User: The target is an IclR family transcriptional regulator from Pseudomonadota.

Target sequence: MLELEIIEQPDTSKKDNSSENSSMLKGVVILEALAALQQPATLAQLMQITGMPKASLHRTLAIFEEAGLVAREPGGRTYAPGERLSRLAMSTLTHDSVSAIRHTILRGLVADLGETCNLAVLRRGELFYLDRVEADWALRLHLPPGTVLPPHCSASGKLLLAYKPADERSKILENMPLQQFTHRTITDRHLLESEMERIVSTGYAIDNEEYVLGVSCVAVPVRDSLGEVVAAIAVHAATARLPLNQAMEHIPKLKEASERISQTLS

Starting minibinder: MKFFEQMKQLGLNEVENQLDRYPDVDEYLEAIRKEMRIVYPQELKSGVNISEEEWEELLDEMLEEIREYYYEKRAERQ

Here is the predicted structure of the unmutated complex.
């Protein structure tokens, strides 16, 4: 797949008709391979995935590292997505023209449930909303755009952490302060791991007033075409209005919306 | 009581972040009152031991605090 088409018109000075396929598209394939792996990759692993010659791949990675698109892990033997690539990805996912279909799905869910819903991702141990549609209640939790939520005490955050590979999850938790926000916040790492095992077993996560007293949340996974959990969709409500057991009755509708959103990620 | 303090904080947060949405604060406060009256029988069943009269008194206090905060924030913008 990495062998790009050679131009049909051989010429000593003429640019290949497939020049975008040979040079730029090979670069994109490398970035796609890095993004698809869940772990930092060695040069050999990238050669295997991309099929590119060692010298070509090494040169391109050096250019990408200088540009911030690729980063080397400590020790210099493995490559990972760089900060610039992460920013580009987040900007693309939140761009109005790209997000419109997902936003329409989320607005429909909110209209159906009568409660605030969101779509969130986990990035470097931080929870980000890709989209959030707030219901029109007088008593509600309003979160300004750009709010960073602690993953250990949110339903979406716990769910996304729970579906990470165990080694990656452990590294995130080792470096994450488990700040206490309410008396219900899970601040013990072992109890949090047990909660995450329950989440994988049941297929949904709960925030039982763990971030804000009086607010509860239920979240379900959003999967990509390979079946990997890549996002979470959740409903939030004042507990007094929507007790947690009633919020859990919405899980089938959350799963239906999740499947529709998954179709937009292919 | 802690429950009313939690609900008050939601109302204060809304006023702080969405002031322009409520040109008439009394409409907002009336919406809160209706919502809290729906909640009372649910809280009573869950073991909260409070009379309807005491609930209404706490609700009135909560709404007055939200009203005072609204005018404080509105004055800051003028």
């Amino acid at each position: 797949m990495l062998e790009l088409e050679i131009i049909e018109q051989p010429d000593t000075s003429k640019k290949d008709n497939s020049s975008e396929n040979s040079s730029m598209l090979k670069g994109v394939v490398i970035l796609e391979a890095l993004a698809a792996l869940q772990q930092p990759a060695t040069l050999a692993q990238l050669m295997q995935i991309t099929g590119m010659p060692k010298a070509s791949l090494h040169r391109t990675l050096a250019i990408f590292e200088e540009a911030g698109l690729v980063a080397r892990e400590p020790g210099g033997r493995t490559y990972a997505p760089g900060e610039r690539l992460s920013r580009l990805a987040m900007s693309t996912l939140t761009h109005d023209s790209v997000s419109a279909i997902r936003h329409t799905i989320l607005r429909g869910l909110v209209a159906d449930l009568g409660e605030t819903c969101n779509l969130a991702v986990l990035r470097r141990g931080e929870l980000f909303y890709l989209d959030r549609v707030e219901a029109d209640w007088a008593l509600r939790l309003h979160l300004p755009p750009g709010t960073v939520l602690p993953p250990h005490c949110s339903a979406s955050g716990k769910l996304l952490l729970a579906y990470k590979p165990a080694d990656e999850r452990s590294k995130i938790l080792e470096n994450m302060p488990l700040q206490q926000f309410t008396h219900r916040t899970i601040t013990d790492r072992h109890l949090l791991e047990s909660e995450m095992e329950r989440i994988v077993s049941t297929g949904y996560a709960i925030d039982n007033e763990e971030y804000v007293l009086g607010v509860s949340c239920v979240a379900v996974p959003v999967r990509d075409s390979l079946g990997e959990v890549v996002a979470a969709i959740a409903v939030h409500a004042a507990t007094a209005r929507l007790p947690l057991n009633q919020a859990m009755e919405h899980i089938p509708k959350l799963k239906e919306a999740s499947e529709r959103i998954s179709q937009t990620l292919s | 009581m802690k429950f009313f303090e939690q609900m008050k904080q939601l109302g204060l947060n809304e006023v702080e972040n969405q002031l322009d949405r409520y040109p008439d604060v009394d409409e907002y406060l009336e919406a809160i009152r209706k919502e809290m009256r729906i909640v009372y029988p649910q809280e009573l069943k869950s073991g909260v031991n409070i009379s309807e009269e005491e609930w209404e008194e706490l609700l009135d206090e909560m709404l007055e605090e939200i009203r005072e905060y609204y005018y404080e924030k509105r004055a800051e913008r003028q």

All structures and binding changes here are computed predictions, not measurements.

What do Glu14Gly and Gln18Glu do in the binder's first helix?

Advisor: The model cannot reliably dock the starting design, so neither old residue has defined contacts. The mutant ranks far higher and becomes the parent. Glu18 forms a salt bridge with target Arg140 and rests against His142, though near the like-charged Glu134. Gly14 grazes His142. Charge pairing and extra room may both help.

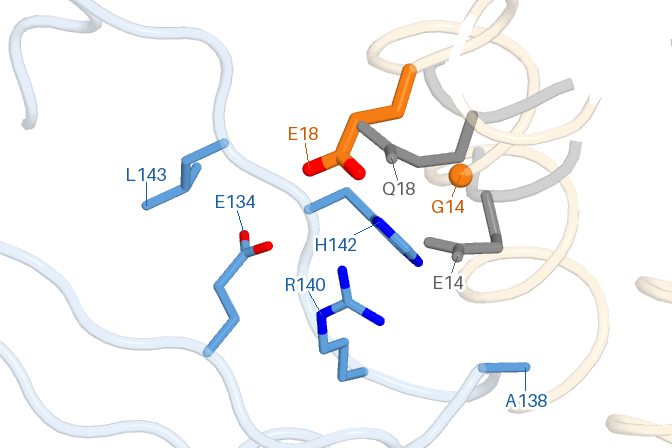
Glu14Gly and Gln18Glu near target Glu134, Arg140 and His142, with old side chains gray, new ones orange and target residues blue. The close-ups each come from a single predicted structure, whose polar contacts are dashed; a bond that most other predictions lack is treated as absent in the text.

User: What about Gly14Ser, beside target His142, with Glu72Lys, which has no stable target contact?

Advisor: The pair is expected to hurt. Ser14 hydrogen-bonds to the backbone of target Arg140, but binder Asn17 loses its bond to the His142 backbone. Lys72 stays unengaged, so crowding at position 14 seems likelier to be responsible.

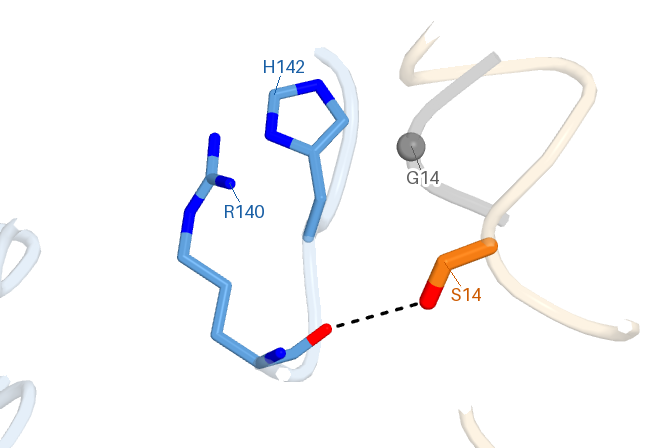
Gly14Ser beside target Arg140 and His142.

User: And Arg21Glu with Glu35Trp? Binder loop residue Arg21 pairs with target Glu134. Glu35, in helix two, lies against target Trp137 and Ala138 and hydrogen-bonds to the Ala138 and Leu139 backbone.

Advisor: A large predicted loss follows, with no reliable placement. Glu21 might repel Glu134, and tryptophan cannot accept hydrogen bonds as glutamate does.

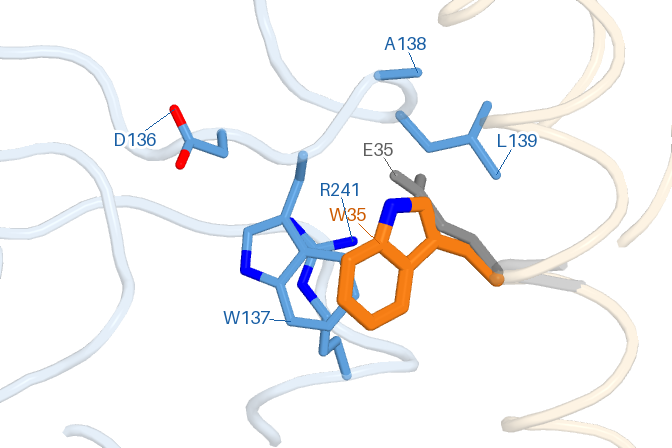
Glu35Trp overlaid on the parent's pose, near target Trp137, Ala138 and Leu139.

User: How about Tyr40Arg and Glu43Gln in helix two? Tyr40 makes no lasting contact, and Glu43 brushes target Ala240.

Advisor: This mutant ranks higher and is the new parent. Gln43 settles against Ala240, while binder Val39 and Gln42 gain contact with target Arg241 and Pro243, respectively. Arg40 stays unengaged. A neutral amide may suit the nonpolar alanine better than a charge does.

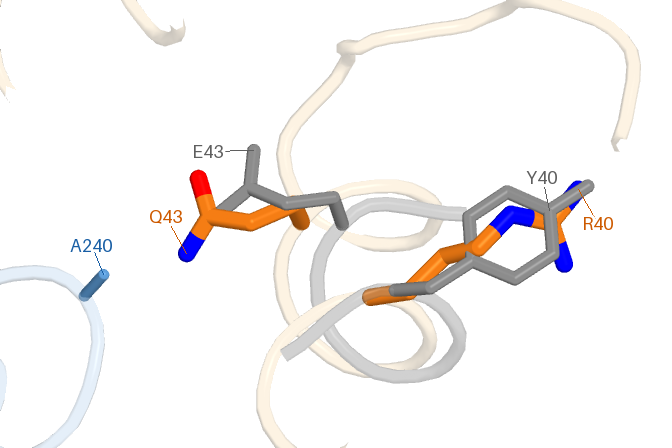
Tyr40Arg and Glu43Gln, with target Ala240.

User: Suppose we combine Glu18Gln and Glu35Asp, altering the partners of target Arg140 and the Ala138–Leu139 backbone.

Advisor: The mutant is much less likely to bind, by the model. Gln18 loses the salt bridge, a plausible cause. Asp35 keeps the backbone bonds, but binder Arg21 loses its pairing with target Asp136, its partner in this parent.

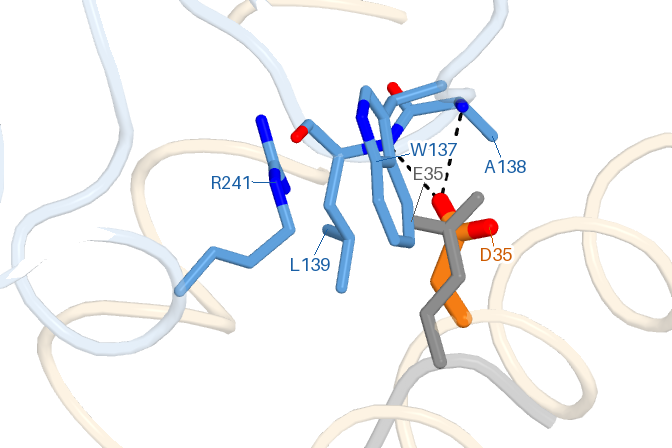
Glu35Asp near target Trp137, Ala138 and Leu139.

User: In helix one, Phe3 contacts target Ala240, and Asn13 touches His142 and hydrogen-bonds to its backbone. What of Phe3Tyr with Asn13Phe?

Advisor: They rank far lower. Tyr3 retains its contact, but Phe13 trades the hydrogen bond for packing against target Leu141 and Val212. Binder Val39, Gln42 and Gln43 lose contacts too, suggesting that an added aromatic ring or hydroxyl unsettles helix two.

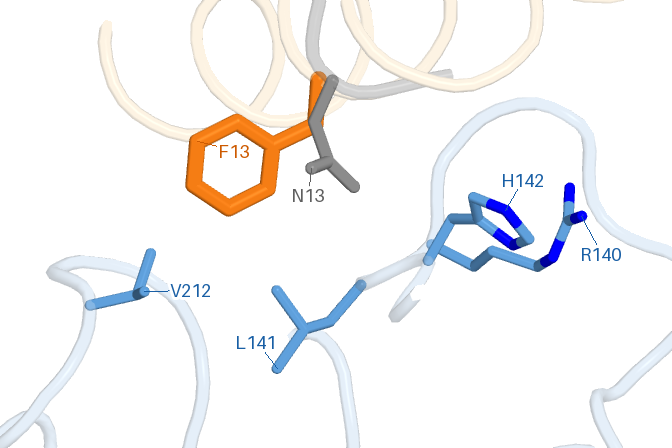
Asn13Phe among target Leu141, His142 and Val212.

User: Next, Leu10Trp and Arg21His? Leu10 nestles against target Leu139 and Val215, and Arg21 pairs with Asp136.

Advisor: The predicted loss is large. Trp10 additionally reaches target Arg140, Gly214 and Ala238, yet binder Gln6 and Asn13 lose contacts, and His21 disengages. The bulky ring may wedge helix one away, while histidine lacks arginine's reach and dependable charge.

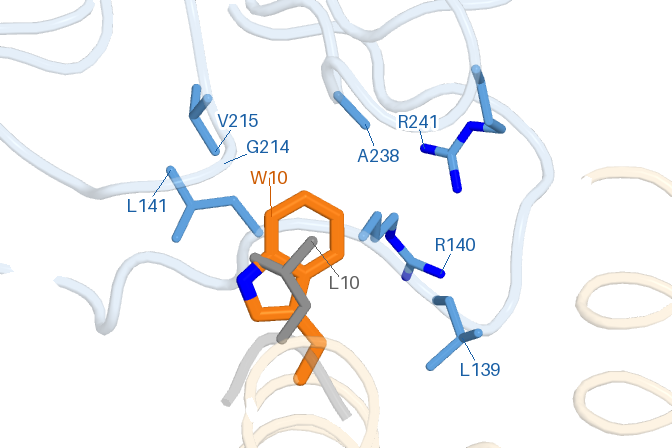
Leu10Trp among target Leu139, Gly214, Val215 and Ala238.

User: Gln6 leans on target Leu213, and Gln42 on Pro243. How do Gln6Ala and Gln42Asn fare?

Advisor: They lower the ranking. Ala6 still meets Leu213, but Asn42, one methylene shorter, apparently cannot reach Pro243. A new salt bridge from binder Glu35 to target Arg241 does not compensate.

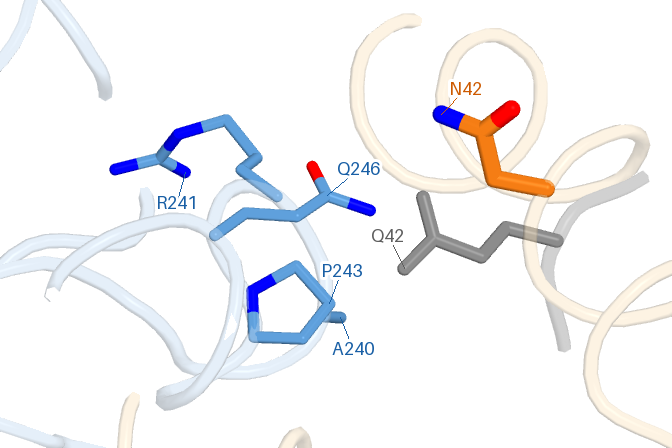
Gln42Asn near target Arg241 and Pro243.

User: What about Gly14Leu with Tyr28Ile? Gly14 skims target His142, and Tyr28, in helix two, touches Ala138.

Advisor: This is expected to hurt. Leu14 contacts Ala138 and His142, but Ile28 comes away, and binder Met7 and Arg21 lose target Leu139 and Asp136, respectively. Crowding at position 14 is again possible, as is a cost from removing the tyrosine.

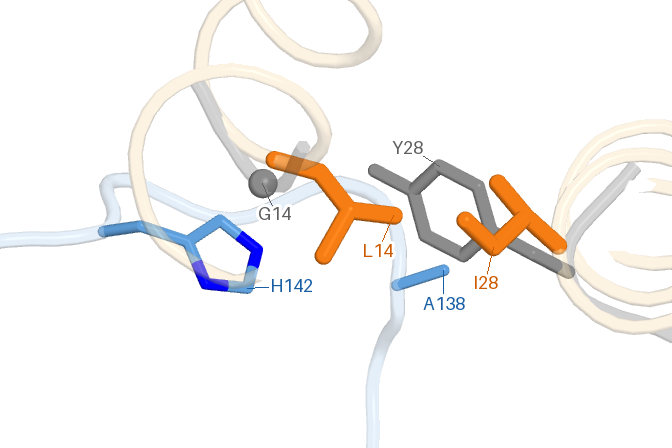
Gly14Leu and Tyr28Ile near target Ala138 and His142.

User: Leu10 and helix two's Met36 both touch target Leu139. What happens with Leu10Lys and Met36Gln?

Advisor: The ranking falls steeply, and the model finds no dependable binding arrangement. Burying charged or polar groups against this hydrophobic patch probably costs favorable contacts with water.

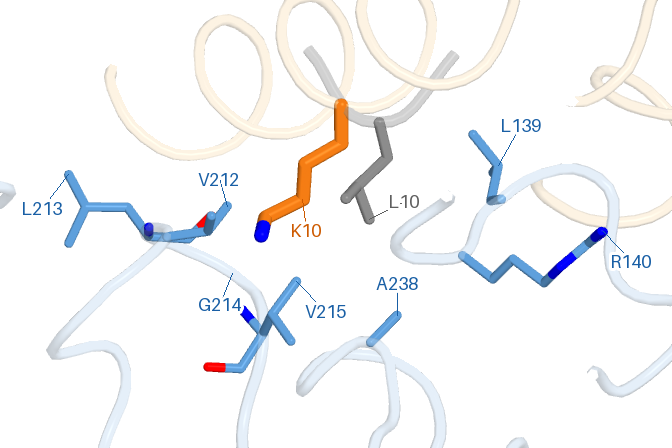
Leu10Lys overlaid on the parent's pose, near target Leu139 and Val215.

User: And Asn17Ser with Glu18Asp? Asn17 hydrogen-bonds to the backbone of target His142, while Glu18 pairs with Arg140 near Glu134.

Advisor: A predicted gain, and both carry forward into the new parent. Ser17 hydrogen-bonds to Arg140 and touches His142. Asp18 keeps the salt bridge without approaching Glu134, which may ease repulsion. Binder Leu10 gains contact with target Leu141, and Arg21 trades its Asp136 salt bridge for a bond to the Trp137 backbone.

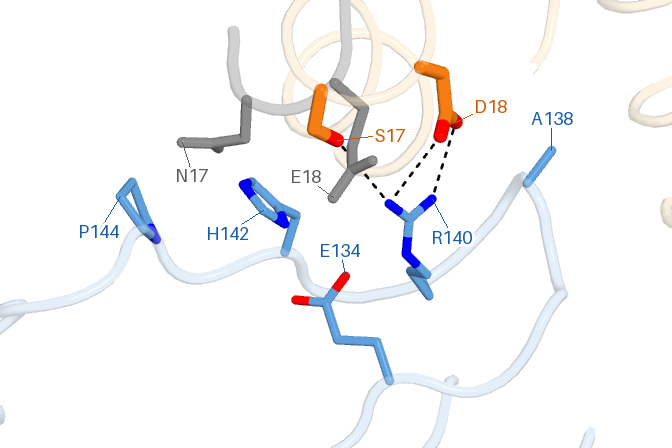
Asn17Ser and Glu18Asp near target Glu134, Arg140 and His142.

User: Now Ser17Tyr and Gln42Asn, where the old residues engage target Arg140 and Pro243, respectively?

Advisor: Binding becomes less likely, by the model. Tyr17 lies against target His142 and Pro144 but lacks the Arg140 bond. Asn42 again misses Pro243, only brushing Ala240 and Arg241. Either lost interaction could matter.

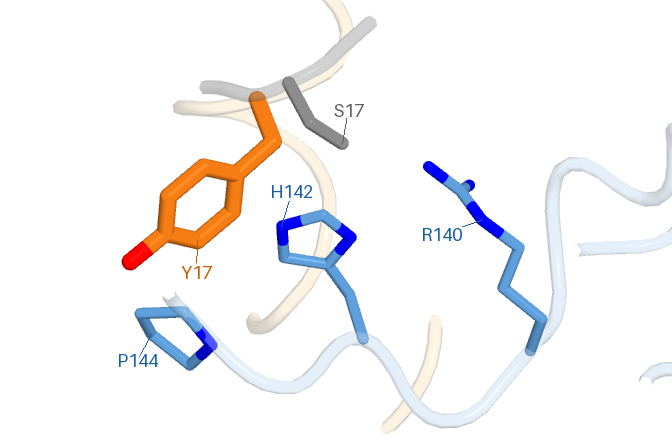
Ser17Tyr near target Arg140, His142 and Pro144.

User: Helix one's Gly11 grazes target Leu139, as Gln43 now does Ala240. What do Gly11Thr and Gln43Leu do?

Advisor: They bring a large predicted loss. Thr11 still grazes Leu139, Leu43 disengages, and binder Met7 and Asn13 lose target Ala240 and His142, respectively. Branched threonine might displace the helix, though the contacts leave the cause unclear.

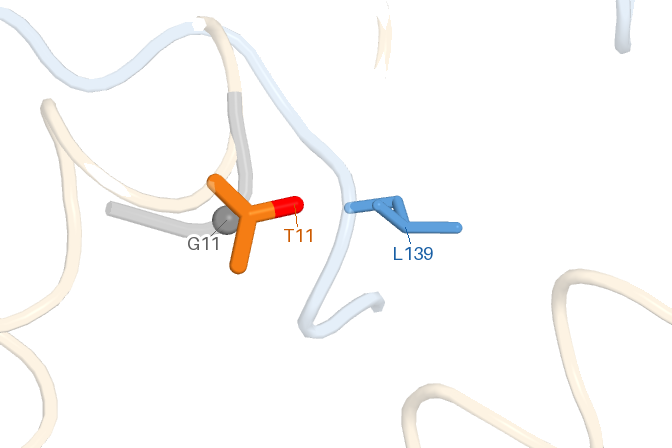
Gly11Thr beside target Leu139.

User: How about Asp18Gln, at the salt bridge to target Arg140, with Asp20Glu, a loop position lacking stable contacts?

Advisor: The mutant ranks lower. Glu20 remains unengaged, Gln18 only skims Arg140, and binder Ser17 loses its bond there too. Together with the earlier glutamine variants, this suggests that position 18 needs a negative charge.

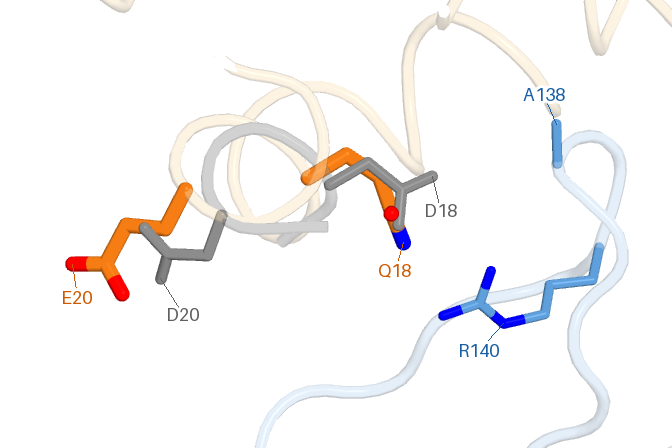
Asp18Gln and Asp20Glu, with target Ala138 and Arg140.

User: What of Ser17Ile with Glu35Asp? Ser17 bonds to target Arg140, and Glu35 to the Ala138 and Leu139 backbone.

Advisor: These are expected to hurt considerably. The binder shifts, Ile17 disengages, and Asp35 loses the Leu139 bond. New backbone bonds form from binder Gly14 and Glu16, but Gln6, Met7 and Leu10 lose packing. Isoleucine's nonpolar side chain or aspartate's shorter reach could be responsible.

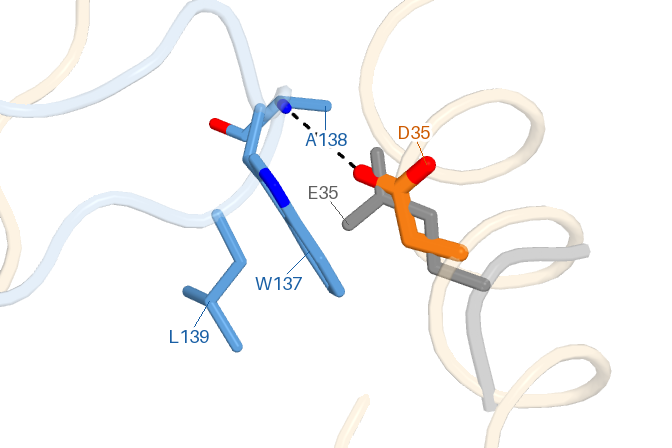
Glu35Asp near target Trp137, Ala138 and Leu139, with the parent overlaid on the mutant's pose.

User: And Ser17Glu, at that same bond to target Arg140, with Pro41Glu, which has no persistent contact from helix two?

Advisor: The ranking is essentially unchanged, so the parent stays. Glu17 touches target His142 without the Arg140 bond, and Glu41 stays unengaged. Added packing by binder Gln6, Met7 and Leu10 may compensate, so that bond appears dispensable.

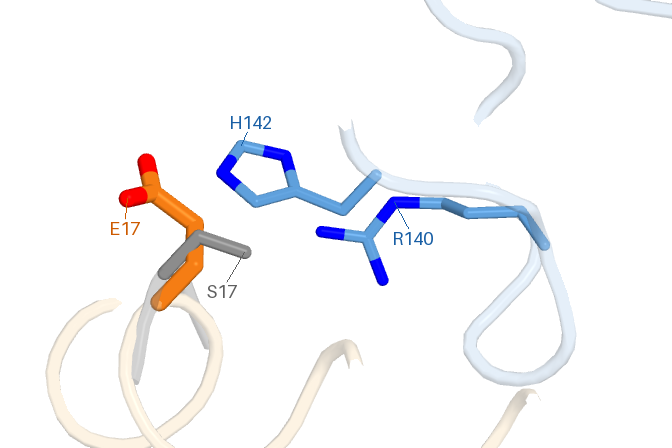
Ser17Glu beside target Arg140 and His142.

User: Helix two's Ile32 sits against target Ala138 and Leu139, and Gln43 brushes Ala240. How do Ile32Met and Gln43Asn fare?

Advisor: They rank far lower. Both new residues keep those contacts, yet binder Met7 loses target Ala240 and Asn13 loses His142. The local contacts do not explain this.

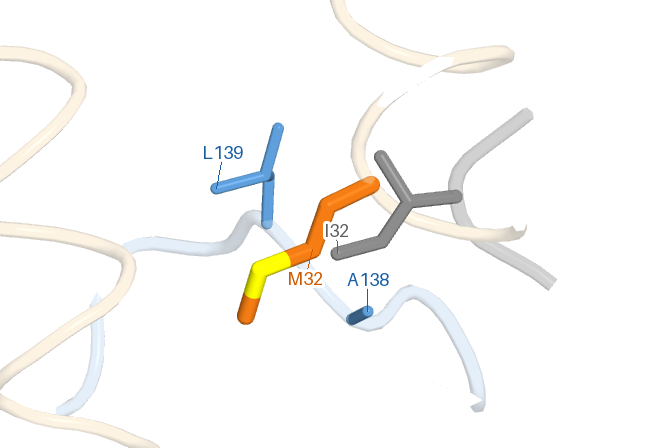
Ile32Met beside target Ala138 and Leu139.

User: Which design ranks best, and what does this target want?

Advisor: The best carries Glu14Gly, Asn17Ser, Gln18Asp, Tyr40Arg and Glu43Gln. It ranks far above the start, with a confidently predicted interface.

Final sequence: MKFFEQMKQLGLNGVESDLDRYPDVDEYLEAIRKEMRIVRPQQLKSGVNISEEEWEELLDEMLEEIREYYYEKRAERQ

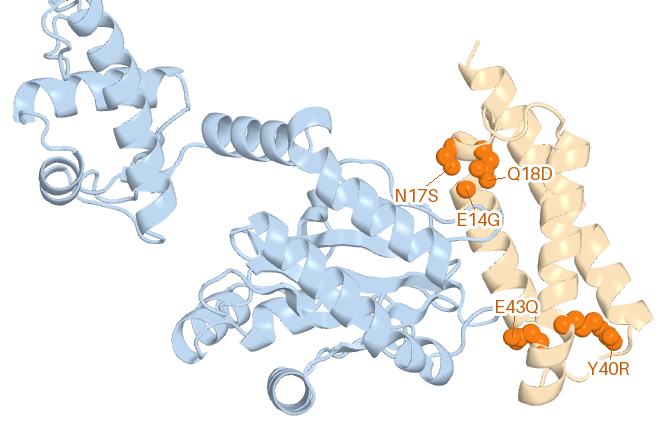
The final complex, with the target pale blue, the binder pale orange and side chains that differ from the start as orange spheres.

Since mutations come in pairs, individual preferences are inferences. The predictions favor a hydrophobic face of binder Phe3, Met7, Leu10, Tyr28, Ile32, Met36 and Val39 against target Ala138, Leu139, Leu141, Val215 and Ala240. Around it, they favor an acid at binder position 18 for target Arg140, with a small polar neighbor such as Ser17. Binder Asn13, Arg21 and Glu35 supply hydrogen bonds to the target loop's backbone, while glutamines at 42 and 43 suit the edge by target Pro243 and Ala240.

The predictions argue against replacing the binder's glycines at 11 and 14, adding bulk or charge at 10, putting large hydrophobic residues at 13 or 17, neutralizing 18, or shortening 35 and 42.